The target is a prohead serine protease domain-containing protein from Eubacteriales, possibly a single domain of it.

Target sequence: MKAEIRADGLHIVGYVNVPGRESRPVITPRGKVIEVIEQRAFQRAIGKVDNIDLKVDHERKIASTKEGSLKVYEDEVGLRAEAAILDEEVIQGAKEGKLKGWSFNMMKVVDEIEERTGKLPLRRVKDFVMTEITLALRKMPVYSSTSIELRAEEEEEVEIRTSECDTAVIDLTEAKKDTINYSECENRILQLKER

Starting nanobody, numbered sequentially like the target: QVQLQESGGGLVQAGGSLRLSCKASGIIFSTYNMTWYRQAPGKERELVALIFYGNLRNTVDSVKGRFTISRDNVQNTVYLEMNNLKPEDTAVYYCNARPFLEFPDYWGQGTQVTVSS

Predicted structure:
């Protein structure tokens, strides 16, 4: 995940997940498995919905595809997200090194299970509905890296997948002060900002 | 050299609409992030909306759902469509252009928006 702090907002770019690779052991409604998300499953999931929300802490919406503040797509590497964020808590969290990773939800999962001798079963995730991705701002308990939520009233299982990532933070407001001689440009900026 | 010219301001009744424009010259427009700011009398200038290179955009919560930022890279123009205007939207609106990873940024002269009750 790459986060660029600008004077007027936060530009986040990252890979939420990489399909076609075996996971660490995860707990699913089908039991404990090794999971592989099929290539293009994210592309199909994105095409099934009119909107995908970007949230923080699974509750507060901070961007969405419908609003044009979030772009989500699958490329040759995986599920990529780009977002324009104005939320002050998220921007401050980025400055403090608190951006820990991504989560996404899966509902109505279509899978195939392959039993393997002496190994955990292999779950191939072929299709699902995805309505949100989440930035992980705070430390999460280790056991929350994969979770299952069952909503009794809807009788649908929601699976959450979380990946940790190293975040590169580039604070352009800070870089101007510390690393680059902008003497001529800085004078012009300071004159304009006094207005 | 670099010039930003805002237009489209004026007097409008509450609930009305305005479309602000900011035409840029002297820059490679498609590589600039564009931002609208506003300043009401006696208040600090505040960010309203931004649009990054590649058309990622956002608006602050106080105008979300009412204001829309957009850009036309052929006409070198950024727009702010303002709907359901309220008296608290009364301010001078400023266009700002900032290149990716560079300083300085550039400012327009501003356009007055006045919303009567």
């Amino acid at each position: 995940m790459k986060a660029e702090i600008r004077a007027d907002g936060l530009h986040i770019v990252g890979y939420v997940n990489v399909p076609g690779r075996e996971s660490r052991p995860v707990i699913t409604p089908r039991g404990k498995v090794i999971e592989v998300i099929e290539q293009r499953a994210f592309q199909r999931a994105i095409g099934k919905v009119d909107n995908i929300d970007l949230k923080v802490d699974h509750e507060r919406k901070i961007a969405s595809t419908k609003e044009g503040s979030l772009k989500v797509y699958e490329d040759e590497v995986g599920l990529r997200a780009e977002a324009a964020i104005l939320d002050e808590e998220v921007i401050q969290g980025a400055k403090e090194g608190k951006l820990k990773g991504w989560s996404f939800n899966m509902m109505k999962v279509v899978d195939e299970i392959e039993e393997r001798t002496g190994k955990l079963p292999l779950r191939r995730v072929k299709d699902f509905v995805m309505t949100e991705i989440t930035l992980a701002l705070r430390k999460m308990p280790v056991y929350s890296s994969t979770s299952i939520e069952l909503r009794a009233e809807e009788e649908e299982e929601v699976e959450i997948r979380t990946s940790e990532c190293d975040t590169a933070v580039i604070d352009l407001t800070e870089a101007k002060k510390d690393t680059i001689n902008y003497s001529e440009c800085e004078n012009r900026i300071l004159q304009l900002k006094e207005r | 050299q670099v010039q930003l010219q805002e237009s489209g301001g004026g007097l409008v009744q509450a609930g009305g609409s305005l479309r602000l424009s900011c035409k840029a010259s002297g820059i490679i427009f498609s590589t600039y992030n564009m931002t609208w700011y506003r300043q009401a009398p006696g208040k600090e200038r505040e960010l309203v909306a931004l649009i990054f290179y590649g058309n990622l955009r956002n608006t602050v919560d106080s105008v979300k759902g009412r204001f829309t930022i957009s850009r036309d890279n052929v006409q070198n123009t950024v727009y702010l469509e303002m709907n359901n205007l309220k008296p608290e939207d009364t301010a001078v609106y400023y266009c700002n252009a900032r290149p990716f990873l560079e300083f300085p940024d550039y400012w327009g002269q501003g356009t007055q928006v006045t919303v009567s009750s």

All structures and outcomes here are computed predictions, not measurements.

## Design 1: positions 56, 103, 106

Versus the starting nanobody, a design with tryptophan in place of Leu56, tyrosine in place of Phe103 and arginine in place of Tyr106 is predicted to bind far worse. No reliable pose emerges. Only Leu56, in CDR2, had substantial contacts, lying against the target's Ser69 to Lys71, Glu82 and Ala83, where tryptophan may be too bulky.

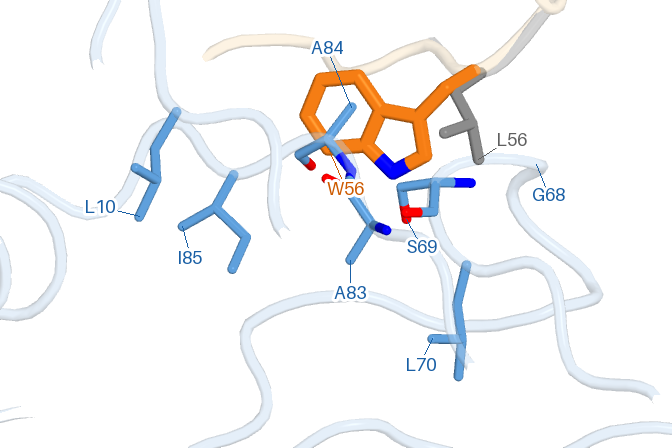
Tryptophan in place of Leu56, overlaid on the earlier pose near target Leu70 and Ala83, with the old side chain gray, the new orange and target residues blue. Throughout, dashed lines are the polar contacts of just the one model drawn; the text counts only contacts that most of the models share.

## Design 2: positions 57, 98

Tyrosine in place of Arg57 and threonine in place of Arg98 have a strongly unfavorable predicted effect. The placement becomes uncertain. Arg57 was hydrogen-bonded backbone to backbone with target Gly68, and Arg98 only grazed target Ala7, so the old contacts offer little explanation.

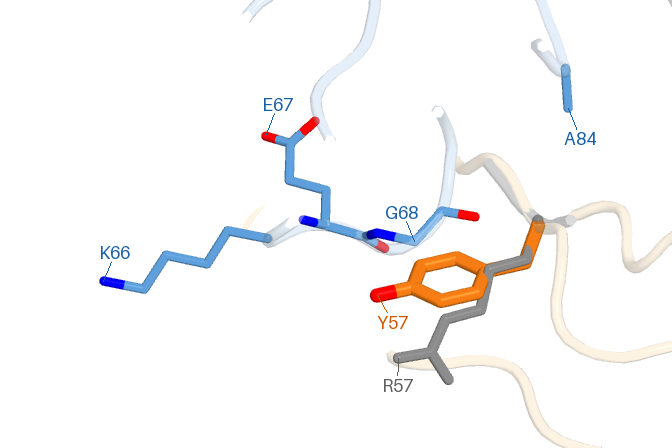
Tyrosine in place of Arg57, overlaid near target Glu67 and Gly68.

## Design 3: positions 52, 57, 104

Given leucine in place of Phe52, proline in place of Arg57 and glutamate in place of Pro104, the binder is expected to bind much less strongly. It finds no dependable pose. Phe52 covered the target's Arg6, Leu10, His11 and Ala84, a patch leucine may underfill. Proline also lacks an amide hydrogen, which could disrupt backbone pairing.

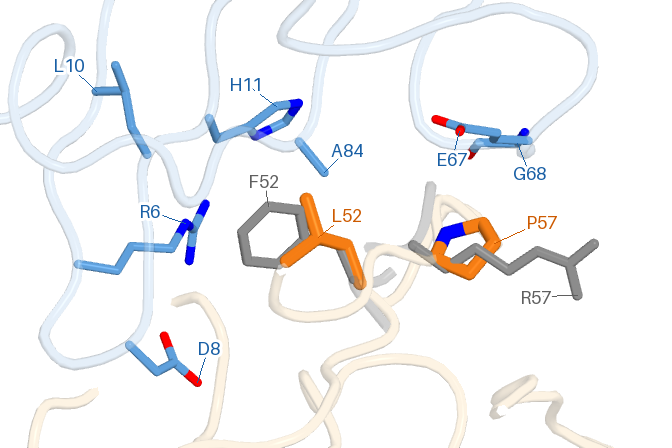
Leucine in place of Phe52 and proline in place of Arg57, overlaid near target His11 and Gly68.

## Design 4: positions 52, 58, 104

Against the running best, valine in place of Phe52, aspartate in place of Asn58 and leucine in place of Pro104 give far worse predicted binding. The pose is again unresolved. Besides removing the aromatic ring, these edits replace an amide that hydrogen-bonded to the backbone of target Ala84; aspartate cannot donate such a bond.

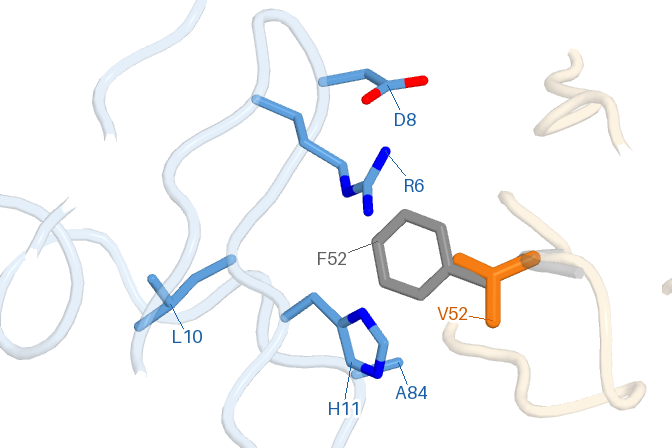
Valine in place of Phe52, overlaid near target Leu10 and His11.

## Design 5: positions 58, 100, 105

Methionine in place of Asn58, alanine in place of Phe100 and phenylalanine in place of Asp105 are computed to be highly unfavorable. No convincing complex forms. The two CDR3 residues contributed little contact, so suspicion falls on Asn58, whose bond to target Ala84 methionine cannot reproduce.

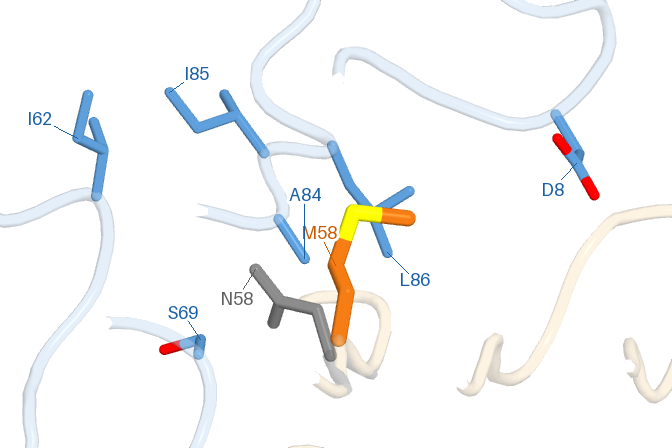
Methionine in place of Asn58, overlaid near target Ala84 and Leu86.

## Design 6: positions 33, 53, 55

With aspartate in place of Asn33, glutamate in place of Tyr53 and glycine in place of Asn55, the binder is predicted to bind more strongly. Asn33 only brushed target Arg6, and Tyr53 had no stable partner; both new carboxylates form salt bridges with that arginine, a likely source of the gain. The pose shifts, adding a hydrogen bond from binder Asn58 to the backbone of target Ile62 and a salt bridge from binder Arg98 to target Asp8. All three edits enter the running best.

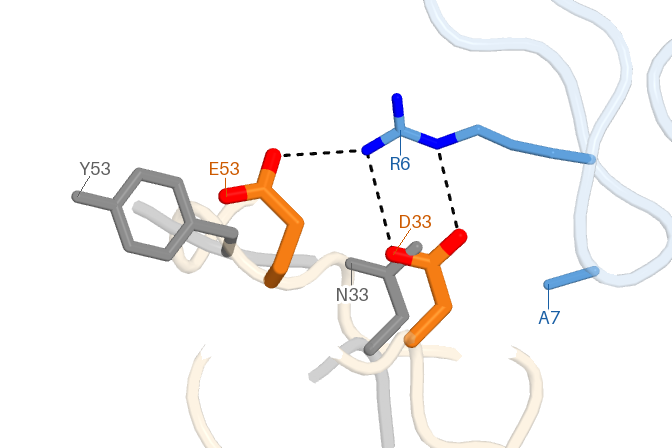
Aspartate in place of Asn33 and glutamate in place of Tyr53, beside target Arg6 and Ala7.

## Design 7: positions 50, 53, 101

Versus the running best, a design with arginine in place of Leu50, tryptophan in place of Glu53 and aspartate in place of Leu101 is predicted to bind far worse. Its pose is unreliable. Tryptophan cannot keep the salt bridge to target Arg6, and arginine brings charge to a hydrophobic contact with target Leu86.

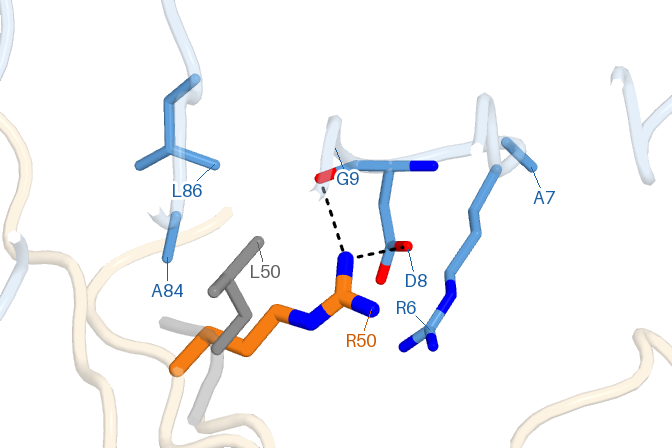
Arginine in place of Leu50, near target Arg6, Asp8 and Leu86.

## Design 8: positions 50, 56

Isoleucine in place of both Leu50 and Leu56 has an unfavorable predicted effect. Ile50 still meets target Leu86, while Ile56 keeps leucine's partners and adds target Ala84. These contacts do not explain the decline.

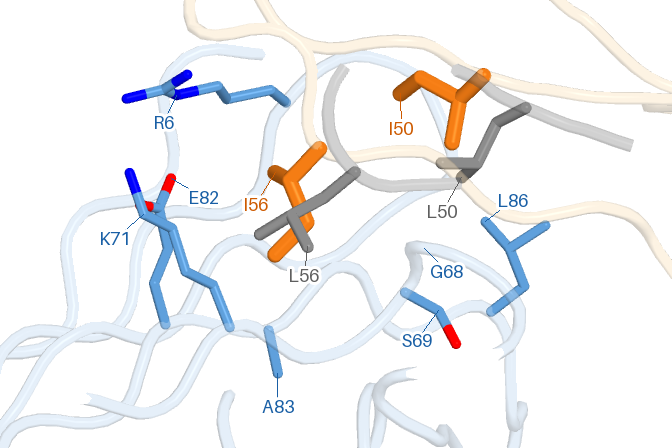
Isoleucine in place of Leu50 and Leu56, near target Ala83 and Leu86.

## Design 9: positions 100, 101

Edited to carry tyrosine in place of Phe100 and glycine in place of Leu101, the binder is expected to bind more strongly. Phe100 contacted the target's Leu172 and Lys176; in a shifted pose, Tyr100 rests against target Arg6, whose flat cationic group suits an aromatic ring. Glycine may let the loop rearrange, and binder Thr35 and Leu50 now reach target Asp8. Both edits are carried forward.

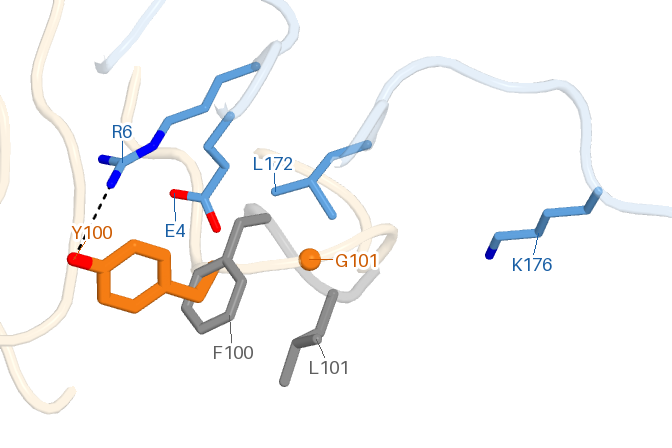
Tyrosine in place of Phe100 and glycine in place of Leu101, near target Glu4, Arg6 and Leu172.

## Design 10: positions 56, 57, 98

Compared with the running best, phenylalanine in place of Leu56, valine in place of Arg57 and leucine in place of Arg98 give much worse predicted binding. No pose is trustworthy. A ring may again crowd position 56, and valine cannot supply the side-chain hydrogen bond from Arg57 to the backbone of target Glu67.

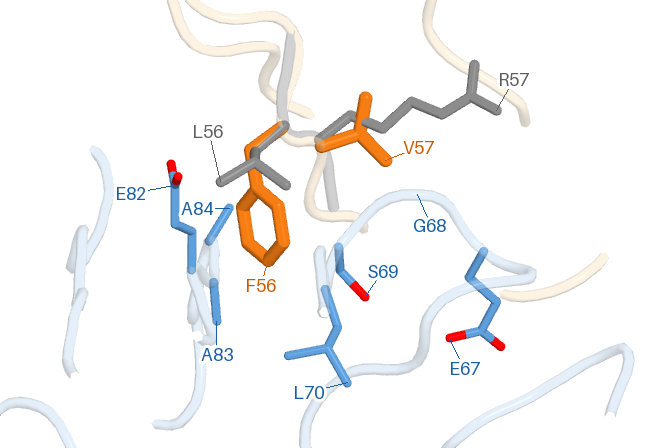
Phenylalanine in place of Leu56 and valine in place of Arg57, overlaid near target Glu67 and Ala83.

## Design 11: positions 57, 102, 105

Isoleucine in place of Arg57, aspartate in place of Glu102 and methionine in place of Asp105 are modelled as strongly unfavorable. Ile57 preserves backbone pairing with the target's Gly68 and Ser69 but loses the hydrogen bond to Glu67. That may contribute, though the other edits, which make little or no contact, cannot be excluded.

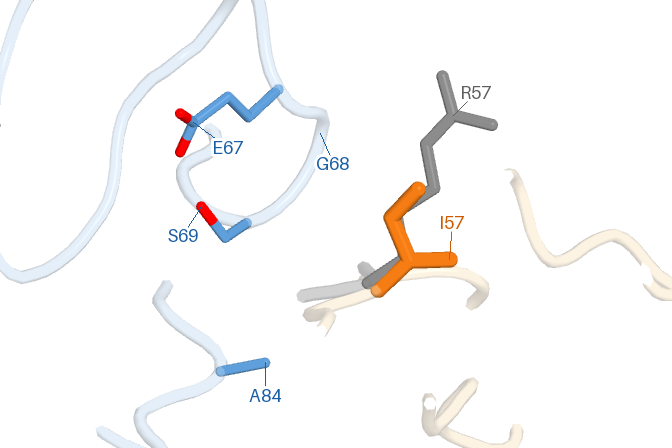
Isoleucine in place of Arg57, beside target Glu67, Gly68 and Ser69.

## Design 12: positions 56, 100, 105

If it receives valine in place of Leu56, aspartate in place of Tyr100 and tyrosine in place of Asp105, the binder is predicted to bind much less strongly. The shorter Val56 no longer reaches target Leu70. Asp100 gives up packing against target Arg6 and sits near target Glu4, where like charges probably repel. Tyr105 gains a contact with target Asn181, evidently without compensating.

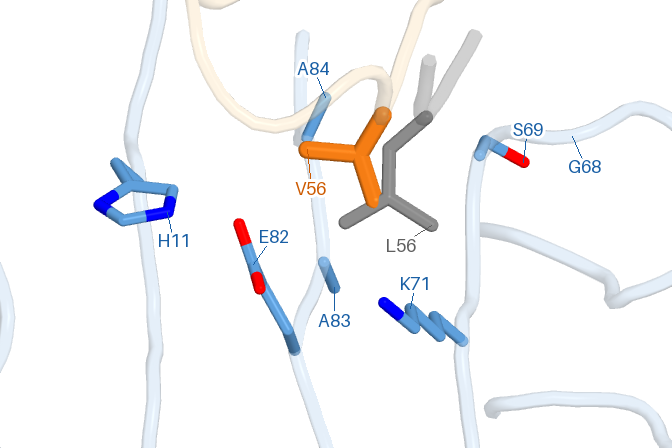
Valine in place of Leu56, beside target Glu82, Ala83 and Ala84.

## Design 13: positions 55, 56, 102

Versus the running best, a design with aspartate in place of Gly55, tyrosine in place of Leu56 and leucine in place of Glu102 is expected to bind far worse. It cannot be placed with confidence. Gly55 and Glu102 only skimmed the target, which suggests that an aromatic residue again fits poorly at 56.

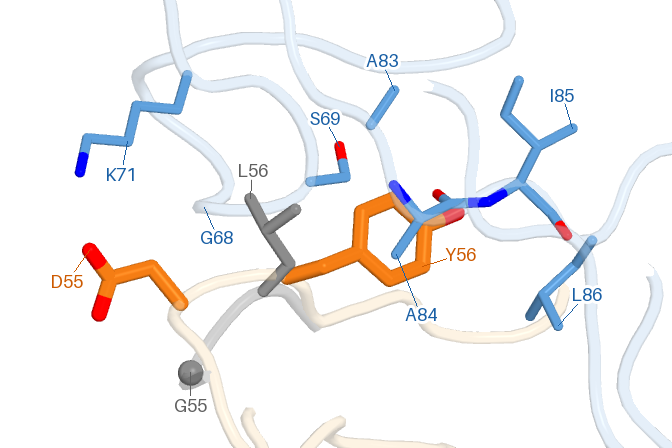
Aspartate in place of Gly55 and tyrosine in place of Leu56, overlaid near target Gly68 and Ala83.

## Design 14: positions 102, 106

Aspartate in place of Glu102 and phenylalanine in place of Tyr106 have an unfavorable computed effect. Of glutamate's faint contacts with the target's Leu172, Glu174 and Lys176, aspartate retains only the last. Position 106 has no steady partner either way, so the cause is unclear.

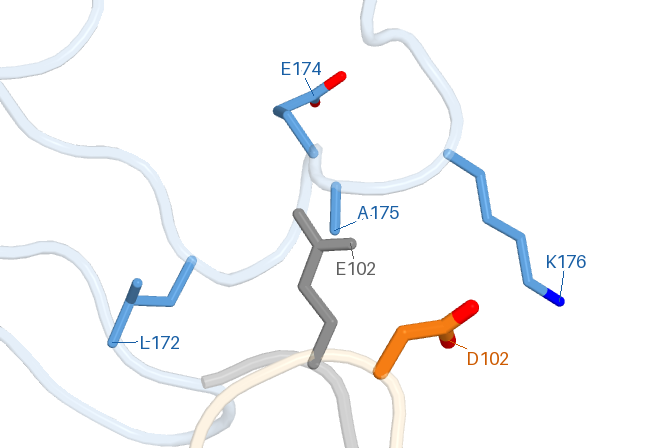
Aspartate in place of Glu102, near target Glu174 and Lys176.

## Design 15: positions 56, 102, 103

With isoleucine in place of Leu56, glutamine in place of Glu102 and glutamate in place of Phe103, the binder is predicted to bind more strongly. Ile56 adds the target's Ser69 and Ala84 to leucine's contacts. Gln102 removes a negative charge that lay near target Glu174, while Glu103 just reaches target Lys176. Since Ile56 also appeared in the weaker design 8, it cannot be credited alone. All three edits join the running best.

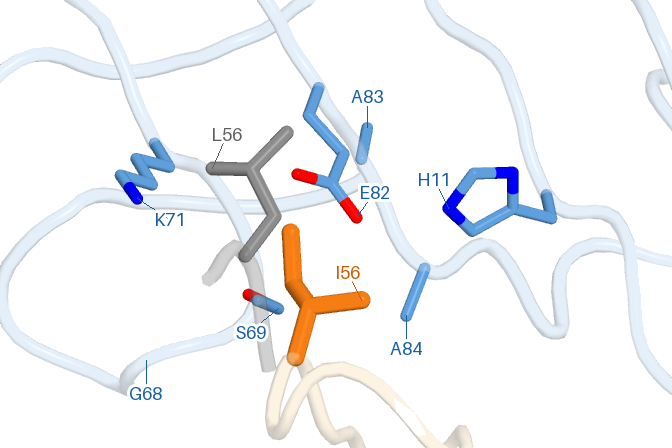
Isoleucine in place of Leu56, beside target Ser69, Ala83 and Ala84.

## Design 16: positions 35, 98, 99

Against the running best, a design with asparagine in place of Thr35, phenylalanine in place of Arg98 and valine in place of Pro99 is predicted to bind about equally well. Arg98 leaned on target Ala7; in a shifted pose, Phe98 also reaches Arg6, Leu172, Thr173 and Lys176. Binder Val99, Glu103 and Asp105 gain polar bonds to that lysine, but Tyr100 loses its hydrogen bond and packing with target Glu4. The changes seem to cancel, and none is kept.

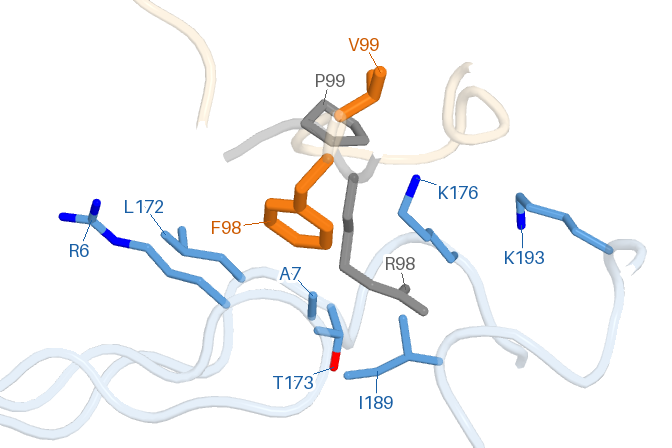
Phenylalanine in place of Arg98 and valine in place of Pro99, near target Ala7 and Lys176.

## Design 17: positions 50, 57, 103

Alanine in place of Leu50, isoleucine in place of Arg57 and lysine in place of Glu103 are predicted to be very unfavorable. No credible pose remains. Alanine is probably too short to cover target Leu86, Arg57 lay against target Gly68, and lysine puts a like charge near target Lys176.

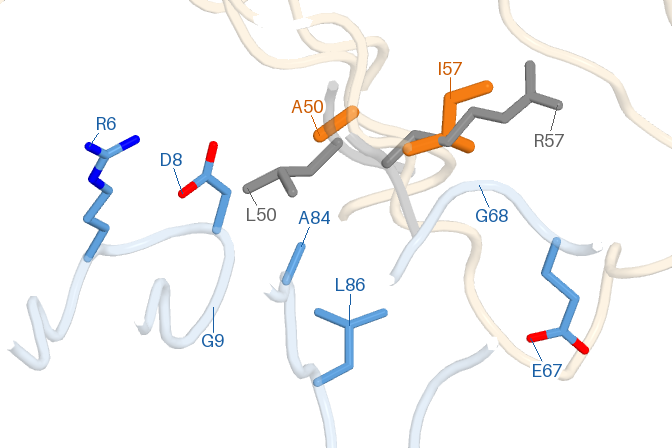
Alanine in place of Leu50 and isoleucine in place of Arg57, overlaid near target Gly68 and Leu86.

## Design 18: positions 50, 52, 100

Given tyrosine in place of Leu50, glycine in place of Phe52 and threonine in place of Tyr100, the binder is expected to bind far less strongly. Tyr50 leaves target Leu86 and hydrogen-bonds to Arg6. Gly52 and Thr100 lose all the steady contacts their rings made, and binder Glu53 loses its salt bridge, suggesting that the arrangement around target Arg6 comes apart.

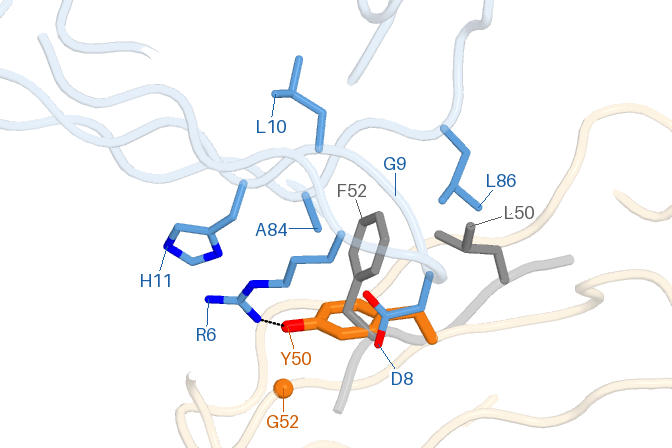
Tyrosine in place of Leu50 and glycine in place of Phe52, near target Arg6, His11 and Leu86.

## What the predictions favor

The best overall is design 15, which includes the edits of designs 6 and 9. It has a confidently modelled interface and far better predicted binding than the start.

Final sequence: QVQLQESGGGLVQAGGSLRLSCKASGIIFSTYDMTWYRQAPGKERELVALIFEGGIRNTVDSVKGRFTISRDNVQNTVYLEMNNLKPEDTAVYYCNARPYGQEPDYWGQGTQVTVSS

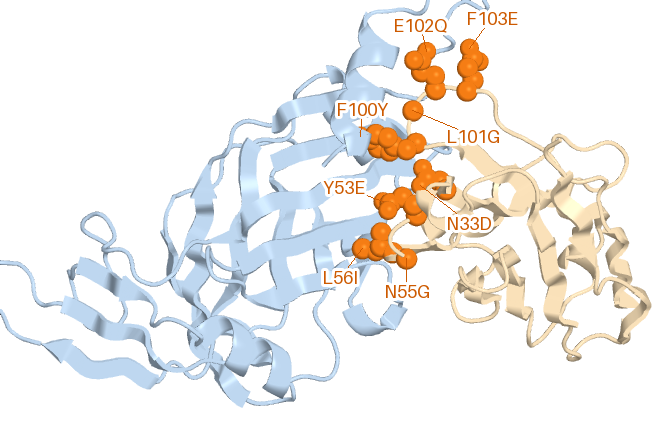
The final complex, with the target pale blue, the binder pale orange and side chains that differ from the start as orange spheres.

The predictions favor surrounding target Arg6 with carboxylates at binder positions 33 and 53 and aromatic rings at 52 and 100, where tyrosine also hydrogen-bonds to target Glu4. CDR2 carries much of the rest: isoleucine or leucine at 56 against target Leu70, Glu82 and Ala83, Arg57 pairing with the backbone of target Gly68 and Ser69, and Asn58 bonding to that of target Ala84. Binder Leu47 and Leu50 cover target Leu86, and framework Tyr37 hydrogen-bonds to target Asp8.

Because every design combines edits, the cautions are inferences. The predictions disfavor aromatic bulk at 56, smaller residues at 52, a negative charge at 100, and replacing Leu50, Arg57 or Asn58.